The target is a DUF4358 domain-containing protein from the Terrabacteria group.

Target sequence: MKFKFVLGLFLSISLSACSTGKGMSVSSCEQLASRLLNDFNQKDQLERVKDRTVKGLFFQNEQPYSEAVIYRSRKEGSANLIAIIRSKEKKKVKQDLKDYLVELKRQMVHSYPSEVFKISNAILAESDEYVVLVIYDNIELANQKVNNYLSQLDKGKNERNNK

Starting minibinder sequence: MKLEDMTREDIAKELRKISAEAKAKGESPVVPIVDFILAIAKAKGGSLEDIAEILKIAIEVAETDLQRKGLENYRKFILELIEEEQ

Computed backbone of the complex, before any changes:
């Protein structure tokens, strides 16, 4: 039953994308996540976390955000993650993400110690409306791209607020 | 030369070589540096304390502030684990 419902949803989305291509927009969080996935060549390595699972895995079954887009590795031995969170409760979001990082390091230190280095160097950045967490192999590239794209997201907010 | 016999100066020299090789390829040196640190620590005993000691050397020879800060963050976590296990 759920598979048939999901298939129907796919069909609706496909028809909309094919026939109207125009006027459909992807959220600012999804746009940023897609850019980072592409820049890091991680499209095939990470999968989108379902919204219900986002609450449970990262936010103690709470929703201290208006939007969350999270991609994480399916592979047990990889800590790689891209999380883009839009929130008015940024302090709470940052603390929840920090708690996730601490627990992940403790879980992985004995079996995957090189991943713990990556987690210890995660990029956790914020802007006016957004919090971003990235765990990735190339720390310099991740820092550069995250800071650049957060600046662009703030510009997009200013344009919307101007109307 | 065996990994267990490497001196502090040998380790520092190898870390610089790894960084230079990664730069020549246009790649991040992070993975091979961490792999080397863990291999040396294992060869010298394999304890968390061994990892912390090798990290100290890697911090001293880090080429950028970002790399140095990253190794320091990792070493801080390792030291916290050592305290917890006592």

Every structure and binding effect described here is a computational prediction, not a measurement.

The first trial, p.Asp35His + p.Gly70Asn, gives a predicted gain. In binder helix 4, Asn70 keeps glycine's backbone hydrogen bond to target Asn121 and adds packing against that residue and Phe117. In helix 2, His35 only grazes target Ser114, as aspartate did. The new packing may explain the gain, though neither mutation is tested alone. Both enter the parent sequence.

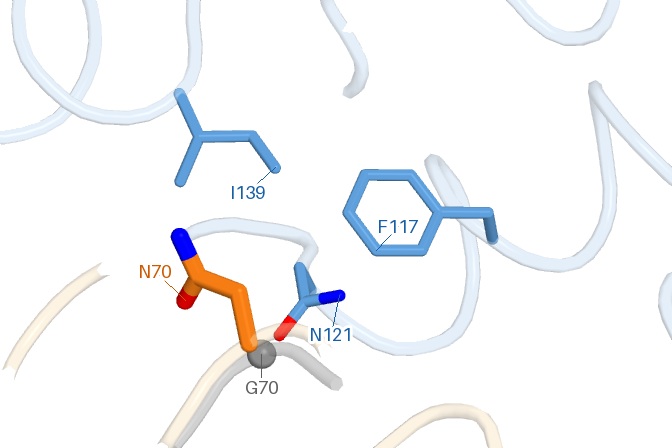
Binder p.Gly70Asn near target Phe117, Asn121 and Ile139, with the old side chain gray, the new one orange and target residues blue. These views use one predicted model apiece and draw its polar contacts as dashes; the text counts only contacts that most of the models share.

With p.Leu66Gln + p.Glu84Leu, predicted binding is essentially unchanged. These helix 4 mutations remove the contact of binder residue 66 with target Glu140 and the salt bridge from residue 84 to target Arg106. Neither interaction therefore appears essential, and the parent sequence stands.

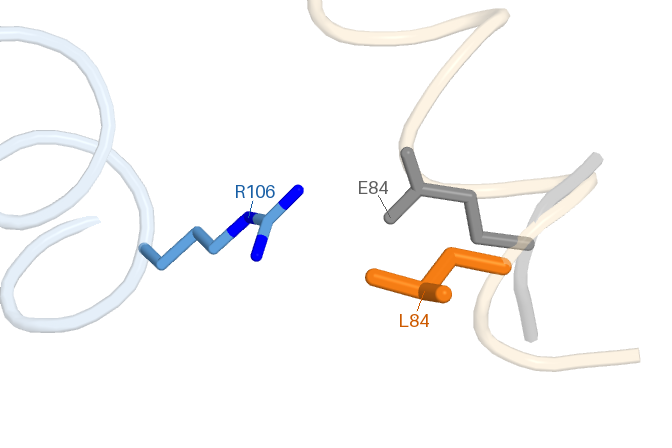
Binder p.Glu84Leu beside target Arg106.

The pair p.Leu66Arg + p.Phe77Tyr is predicted to bind more weakly and is dropped. Binder Arg66 still rests against target Glu140, and Tyr77 in helix 4 meets target Lys105, Val109 and Val116, as phenylalanine did. The contacts do not explain the loss, although a hydroxyl could be costly beside the valines.

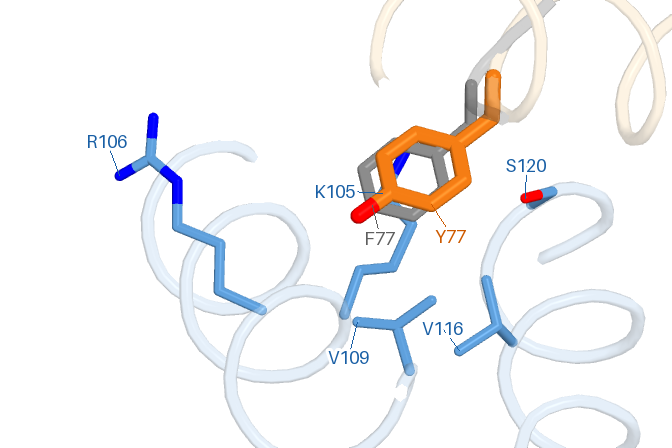
Binder p.Phe77Tyr with target Lys105, Arg106, Val109, Val116 and Ser120.

Next, p.Val31Leu produces a large predicted gain and is carried forward. In binder helix 2, valine scarcely reaches target Asp137, whereas leucine lies against Phe117, Lys118 and Asp137. The gain belongs to this mutation alone, probably because the longer side chain fills space beside the aromatic ring and buries more nonpolar surface.

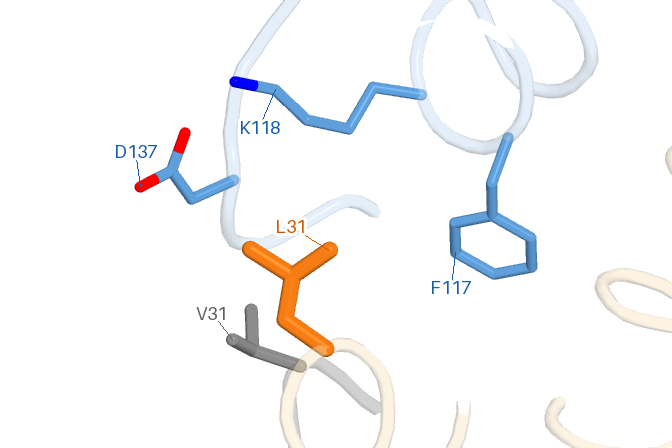
Binder p.Val31Leu with target Phe117, Lys118 and Asp137.

The calculation strongly disfavors p.Leu38Phe + p.Tyr74Arg, which is discarded. In the parent sequence, Leu38 of helix 2 contacts target Pro113 and Ser114, while Tyr74 of helix 4 covers target Val116 and Phe117 and hydrogen-bonds to the Pro113 backbone. The variant has no reliable modelled placement. A charge on this nonpolar patch could be responsible, as could extra bulk at binder position 38.

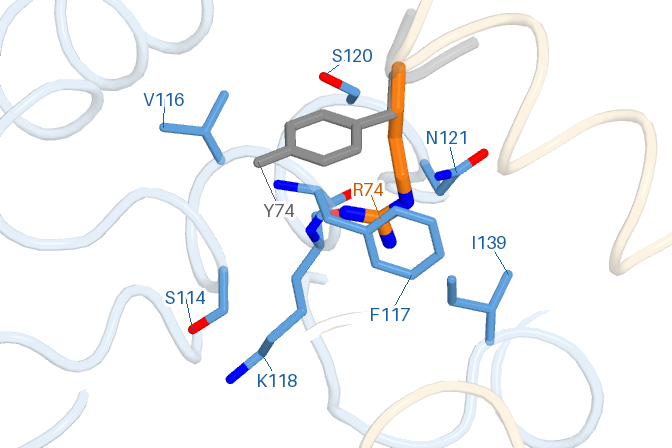
Binder p.Tyr74Arg, overlaid on the parent sequence's pose, with target Ser114, Val116, Phe117, Lys118, Ser120, Asn121 and Ile139.

For p.Asn70Ile + p.Tyr74Phe, predicted binding is much weaker, and neither mutation is kept. Binder Ile70 retains asparagine's contacts with target Phe117, Asn121 and Ile139. Phe74 stays against target Val116 and Phe117 but lacks the hydroxyl that bonded to Pro113. Losing polar groups at the interface may be the cause, but their separate effects are unresolved.

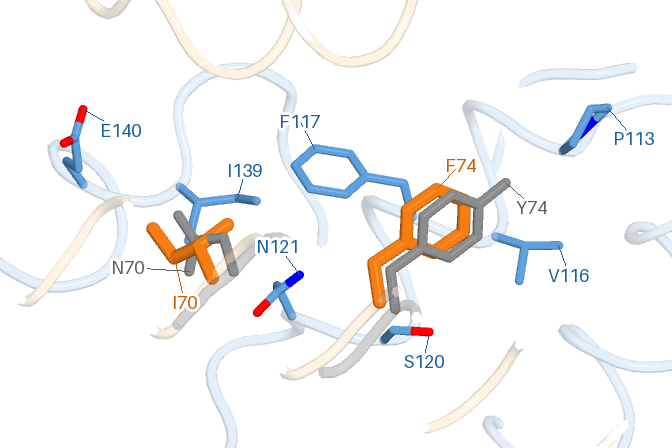
Binder p.Asn70Ile + p.Tyr74Phe with target Pro113, Val116, Phe117, Ser120, Asn121, Ile139 and Glu140.

The trial of p.His35Glu + p.Asn70Phe ends in a large predicted loss, so the parent sequence remains. Binder residue 35 stays peripheral, while Phe70 keeps the earlier contacts and extends to target Glu140. Binder Val34 loses target Ser114, and binder Ser28 gains a hydrogen bond to Glu140. The ring may fit poorly beside polar groups, though the new charge at position 35 could also contribute.

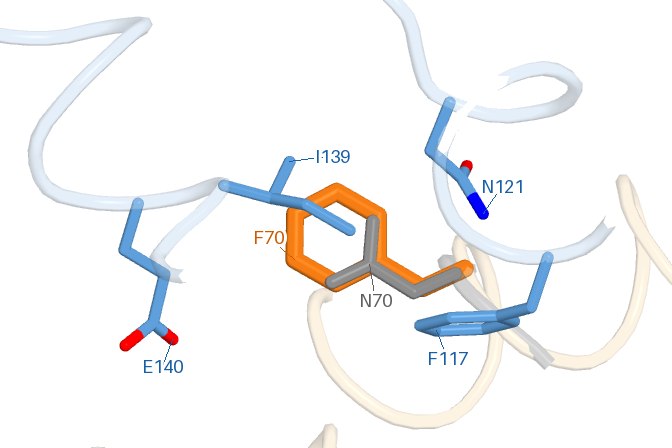
Binder p.Asn70Phe with target Phe117, Asn121, Ile139 and Glu140.

The variant p.Leu66Lys + p.Gln67His is predicted to bind more tightly and becomes the parent sequence. Lys66 has less contact with target Glu140 than leucine had, and neighboring residue 67 in helix 4 has no persistent partner before or after. Binder Asn73 picks up contact with target Ser120. The contacts offer little explanation, although lysine may attract the acidic Glu140 from a distance.

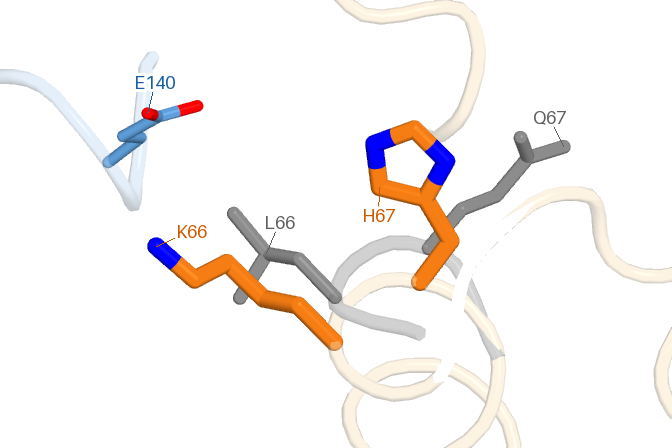
Binder p.Leu66Lys + p.Gln67His near target Glu140.

By the model, p.Leu38Phe + p.Asn70Tyr is much less likely to bind, and it is set aside. Binder Phe38 keeps target Pro113 but loses Ser114. Tyr70 reaches target Glu140 and retains the backbone hydrogen bond to Asn121, but forfeits the side-chain bond that asparagine makes to it in the current parent sequence. Together with the earlier trials, this suggests that position 70 suits a compact amide better than a bulky group.

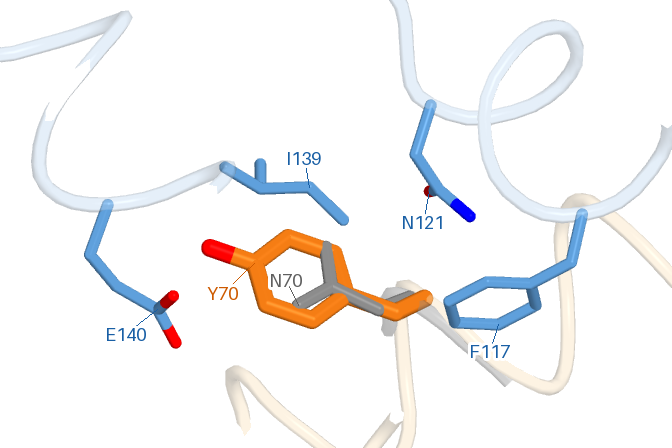
Binder p.Asn70Tyr with target Phe117, Asn121, Ile139 and Glu140.

Combining p.Asn73Thr + p.Tyr74Leu brings a large predicted loss and is not pursued. In the parent sequence, Asn73 of helix 4 contacts target Ser120 and hydrogen-bonds to Asn121, next to the Tyr74 ring. The model cannot place the variant with confidence. Threonine may be too short to replace the amide, and leucine offers neither ring nor hydroxyl.

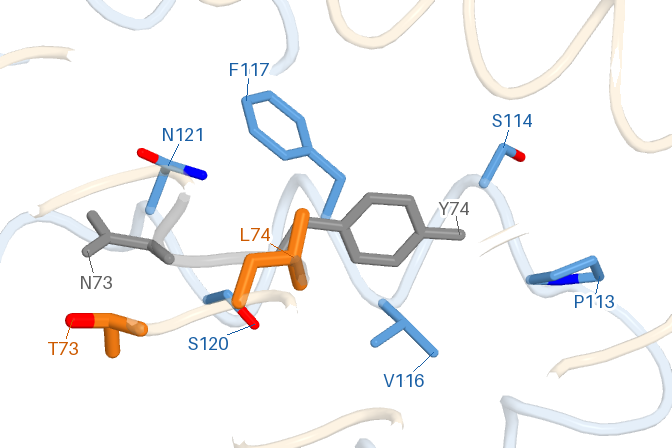
Binder p.Asn73Thr + p.Tyr74Leu with target Pro113, Ser114, Val116, Phe117, Ser120 and Asn121.

The calculation favors p.Val30Leu + p.Leu71Phe, and both join the parent sequence. In helix 2, Leu30 keeps valine's contact with target Phe117 and adds Ile139, which binder Asn70 gives up. In helix 4, Phe71 settles against Phe117, which leucine only brushed. Binder Ser28 also hydrogen-bonds to target Glu140. Fuller enclosure of Phe117 from both helices is a plausible reason for the gain.

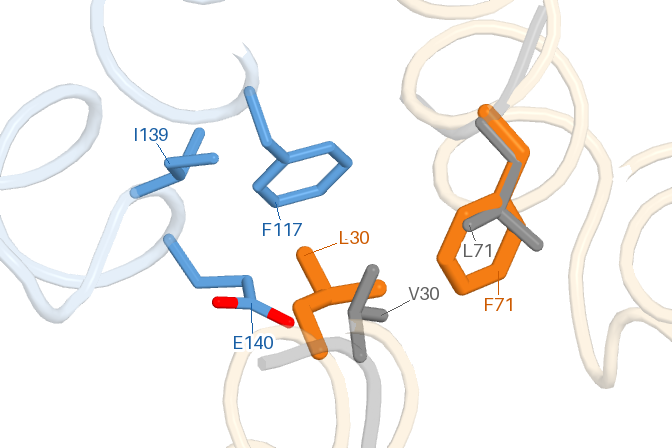
Binder p.Val30Leu + p.Leu71Phe with target Phe117, Ile139 and Glu140.

Predicted binding holds about level with p.Tyr74Phe + p.Leu81Phe, leaving the parent sequence in place. Phe74 loses the hydrogen bond to target Pro113 but touches Pro113, Val116 and Phe117. Further along helix 4, Phe81 extends leucine's contact with target Val109 to Arg106 and His110, and binder Leu48 gains Val109 and His110. Either the hydroxyl matters little here or the added packing offsets its loss.

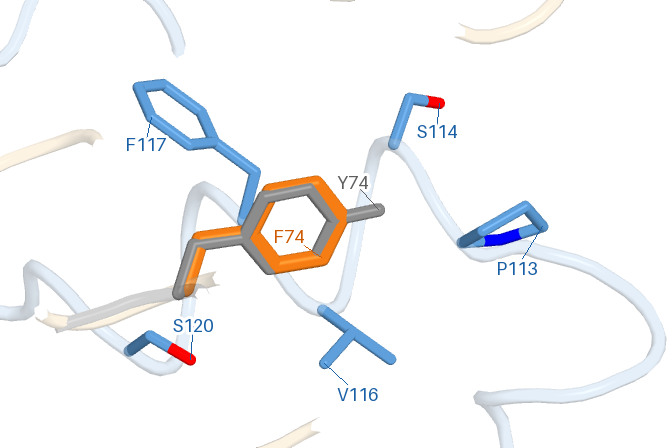
Binder p.Tyr74Phe with target Pro113, Ser114, Val116, Phe117 and Ser120.

With p.Phe71Ser + p.Phe77Asn, predicted binding is far weaker, and the pair is rejected. Small polar groups replace the binder rings that met target Phe117 (position 71) and Lys105, Arg106, Val109 and Val116 (position 77). No dependable bound arrangement emerges, presumably because too much hydrophobic contact is removed.

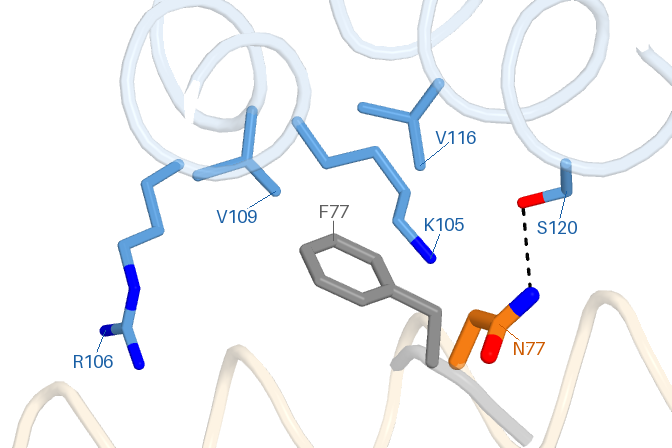
Binder p.Phe77Asn with target Lys105, Arg106, Val109, Val116 and Ser120.

On its own, p.Tyr74Asn causes a large predicted loss and is not retained. Asparagine still touches target Phe117 and forms a hydrogen bond to Ser120, but gives up Val116 and the bond to Pro113. Other contacts shift: binder Leu38 and Leu55 move onto Phe117 as Leu30 leaves it, and binder His67 loses a hydrogen bond to target Glu140. Since phenylalanine was tolerated alongside p.Leu81Phe, the ring probably matters more than the hydroxyl.

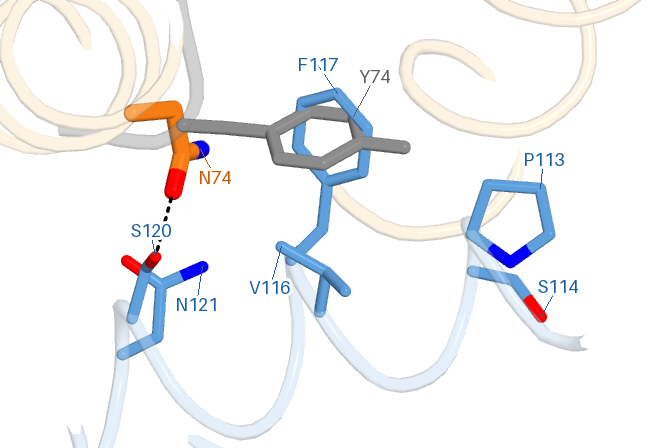
Binder p.Tyr74Asn with target Pro113, Ser114, Val116, Phe117, Ser120 and Asn121.

The pair p.Asn70Asp + p.Phe77Tyr is disfavored by the calculation and is not adopted. Binder Asp70 keeps its packing and backbone hydrogen bond but loses the side-chain bond to target Asn121, perhaps because a carboxylate cannot donate one. Tyr77 lacks phenylalanine's contact with target Arg106. Both trials containing Tyr77 give a predicted loss, although neither isolates it.

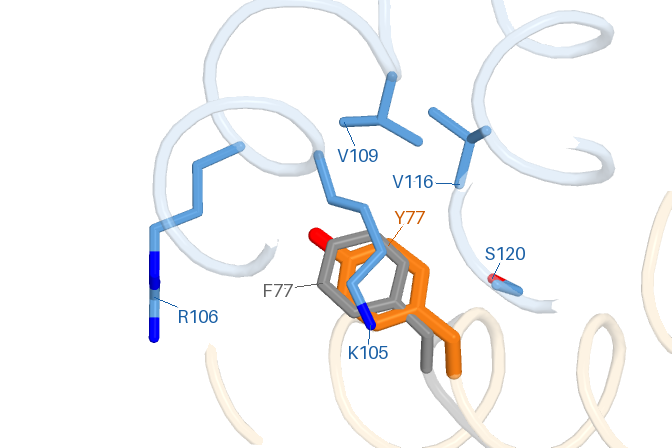
Binder p.Phe77Tyr with target Lys105, Arg106, Val109, Val116 and Ser120.

The best design carries p.Val30Leu + p.Val31Leu + p.Asp35His + p.Leu66Lys + p.Gln67His + p.Gly70Asn + p.Leu71Phe. It is predicted to bind much more tightly than the starting design, with a confidently modelled interface.

Final minibinder sequence: MKLEDMTREDIAKELRKISAEAKAKGESPLLPIVHFILAIAKAKGGSLEDIAEILKIAIEVAETDKHRKNFENYRKFILELIEEEQ

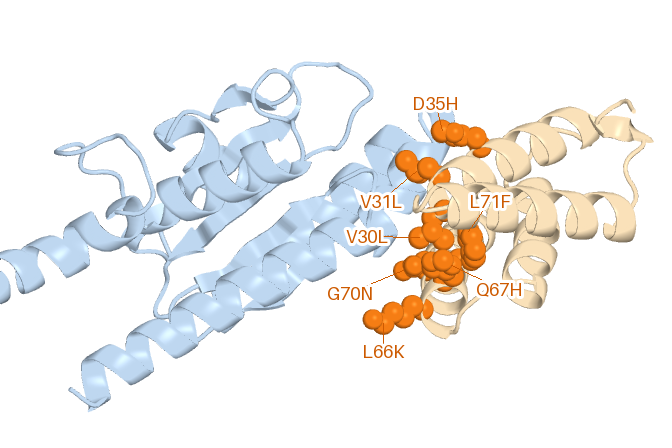
The final complex, with the target pale blue, the binder pale orange and side chains that differ from the start as orange spheres.

The predictions favor a binder that surrounds target Phe117 with nonpolar side chains from helices 2 and 4: Leu30, Leu31, Val34, Phe71 and Tyr74. The clearest individual evidence supports leucine at position 31 and an aromatic ring at position 74, where tyrosine also bonds to the target's Pro113 backbone. Binder Leu38 covers target Pro113 and Ser114, and Phe77 and Leu81 continue the hydrophobic surface over target Val109. Beside this core, the calculation favors neutral amides at binder positions 70 and 73, which hydrogen-bond to target Asn121. At the rim, binder Ser28 and His67 bond to target Glu140, while the salt bridge from binder Glu84 appears dispensable.

The predictions argue against a nonaromatic residue at binder position 74. On the evidence of paired mutations only, they also disfavor bulky or acidic residues at 70, phenylalanine at 38, tyrosine at 77, and small polar groups at 71 and 77.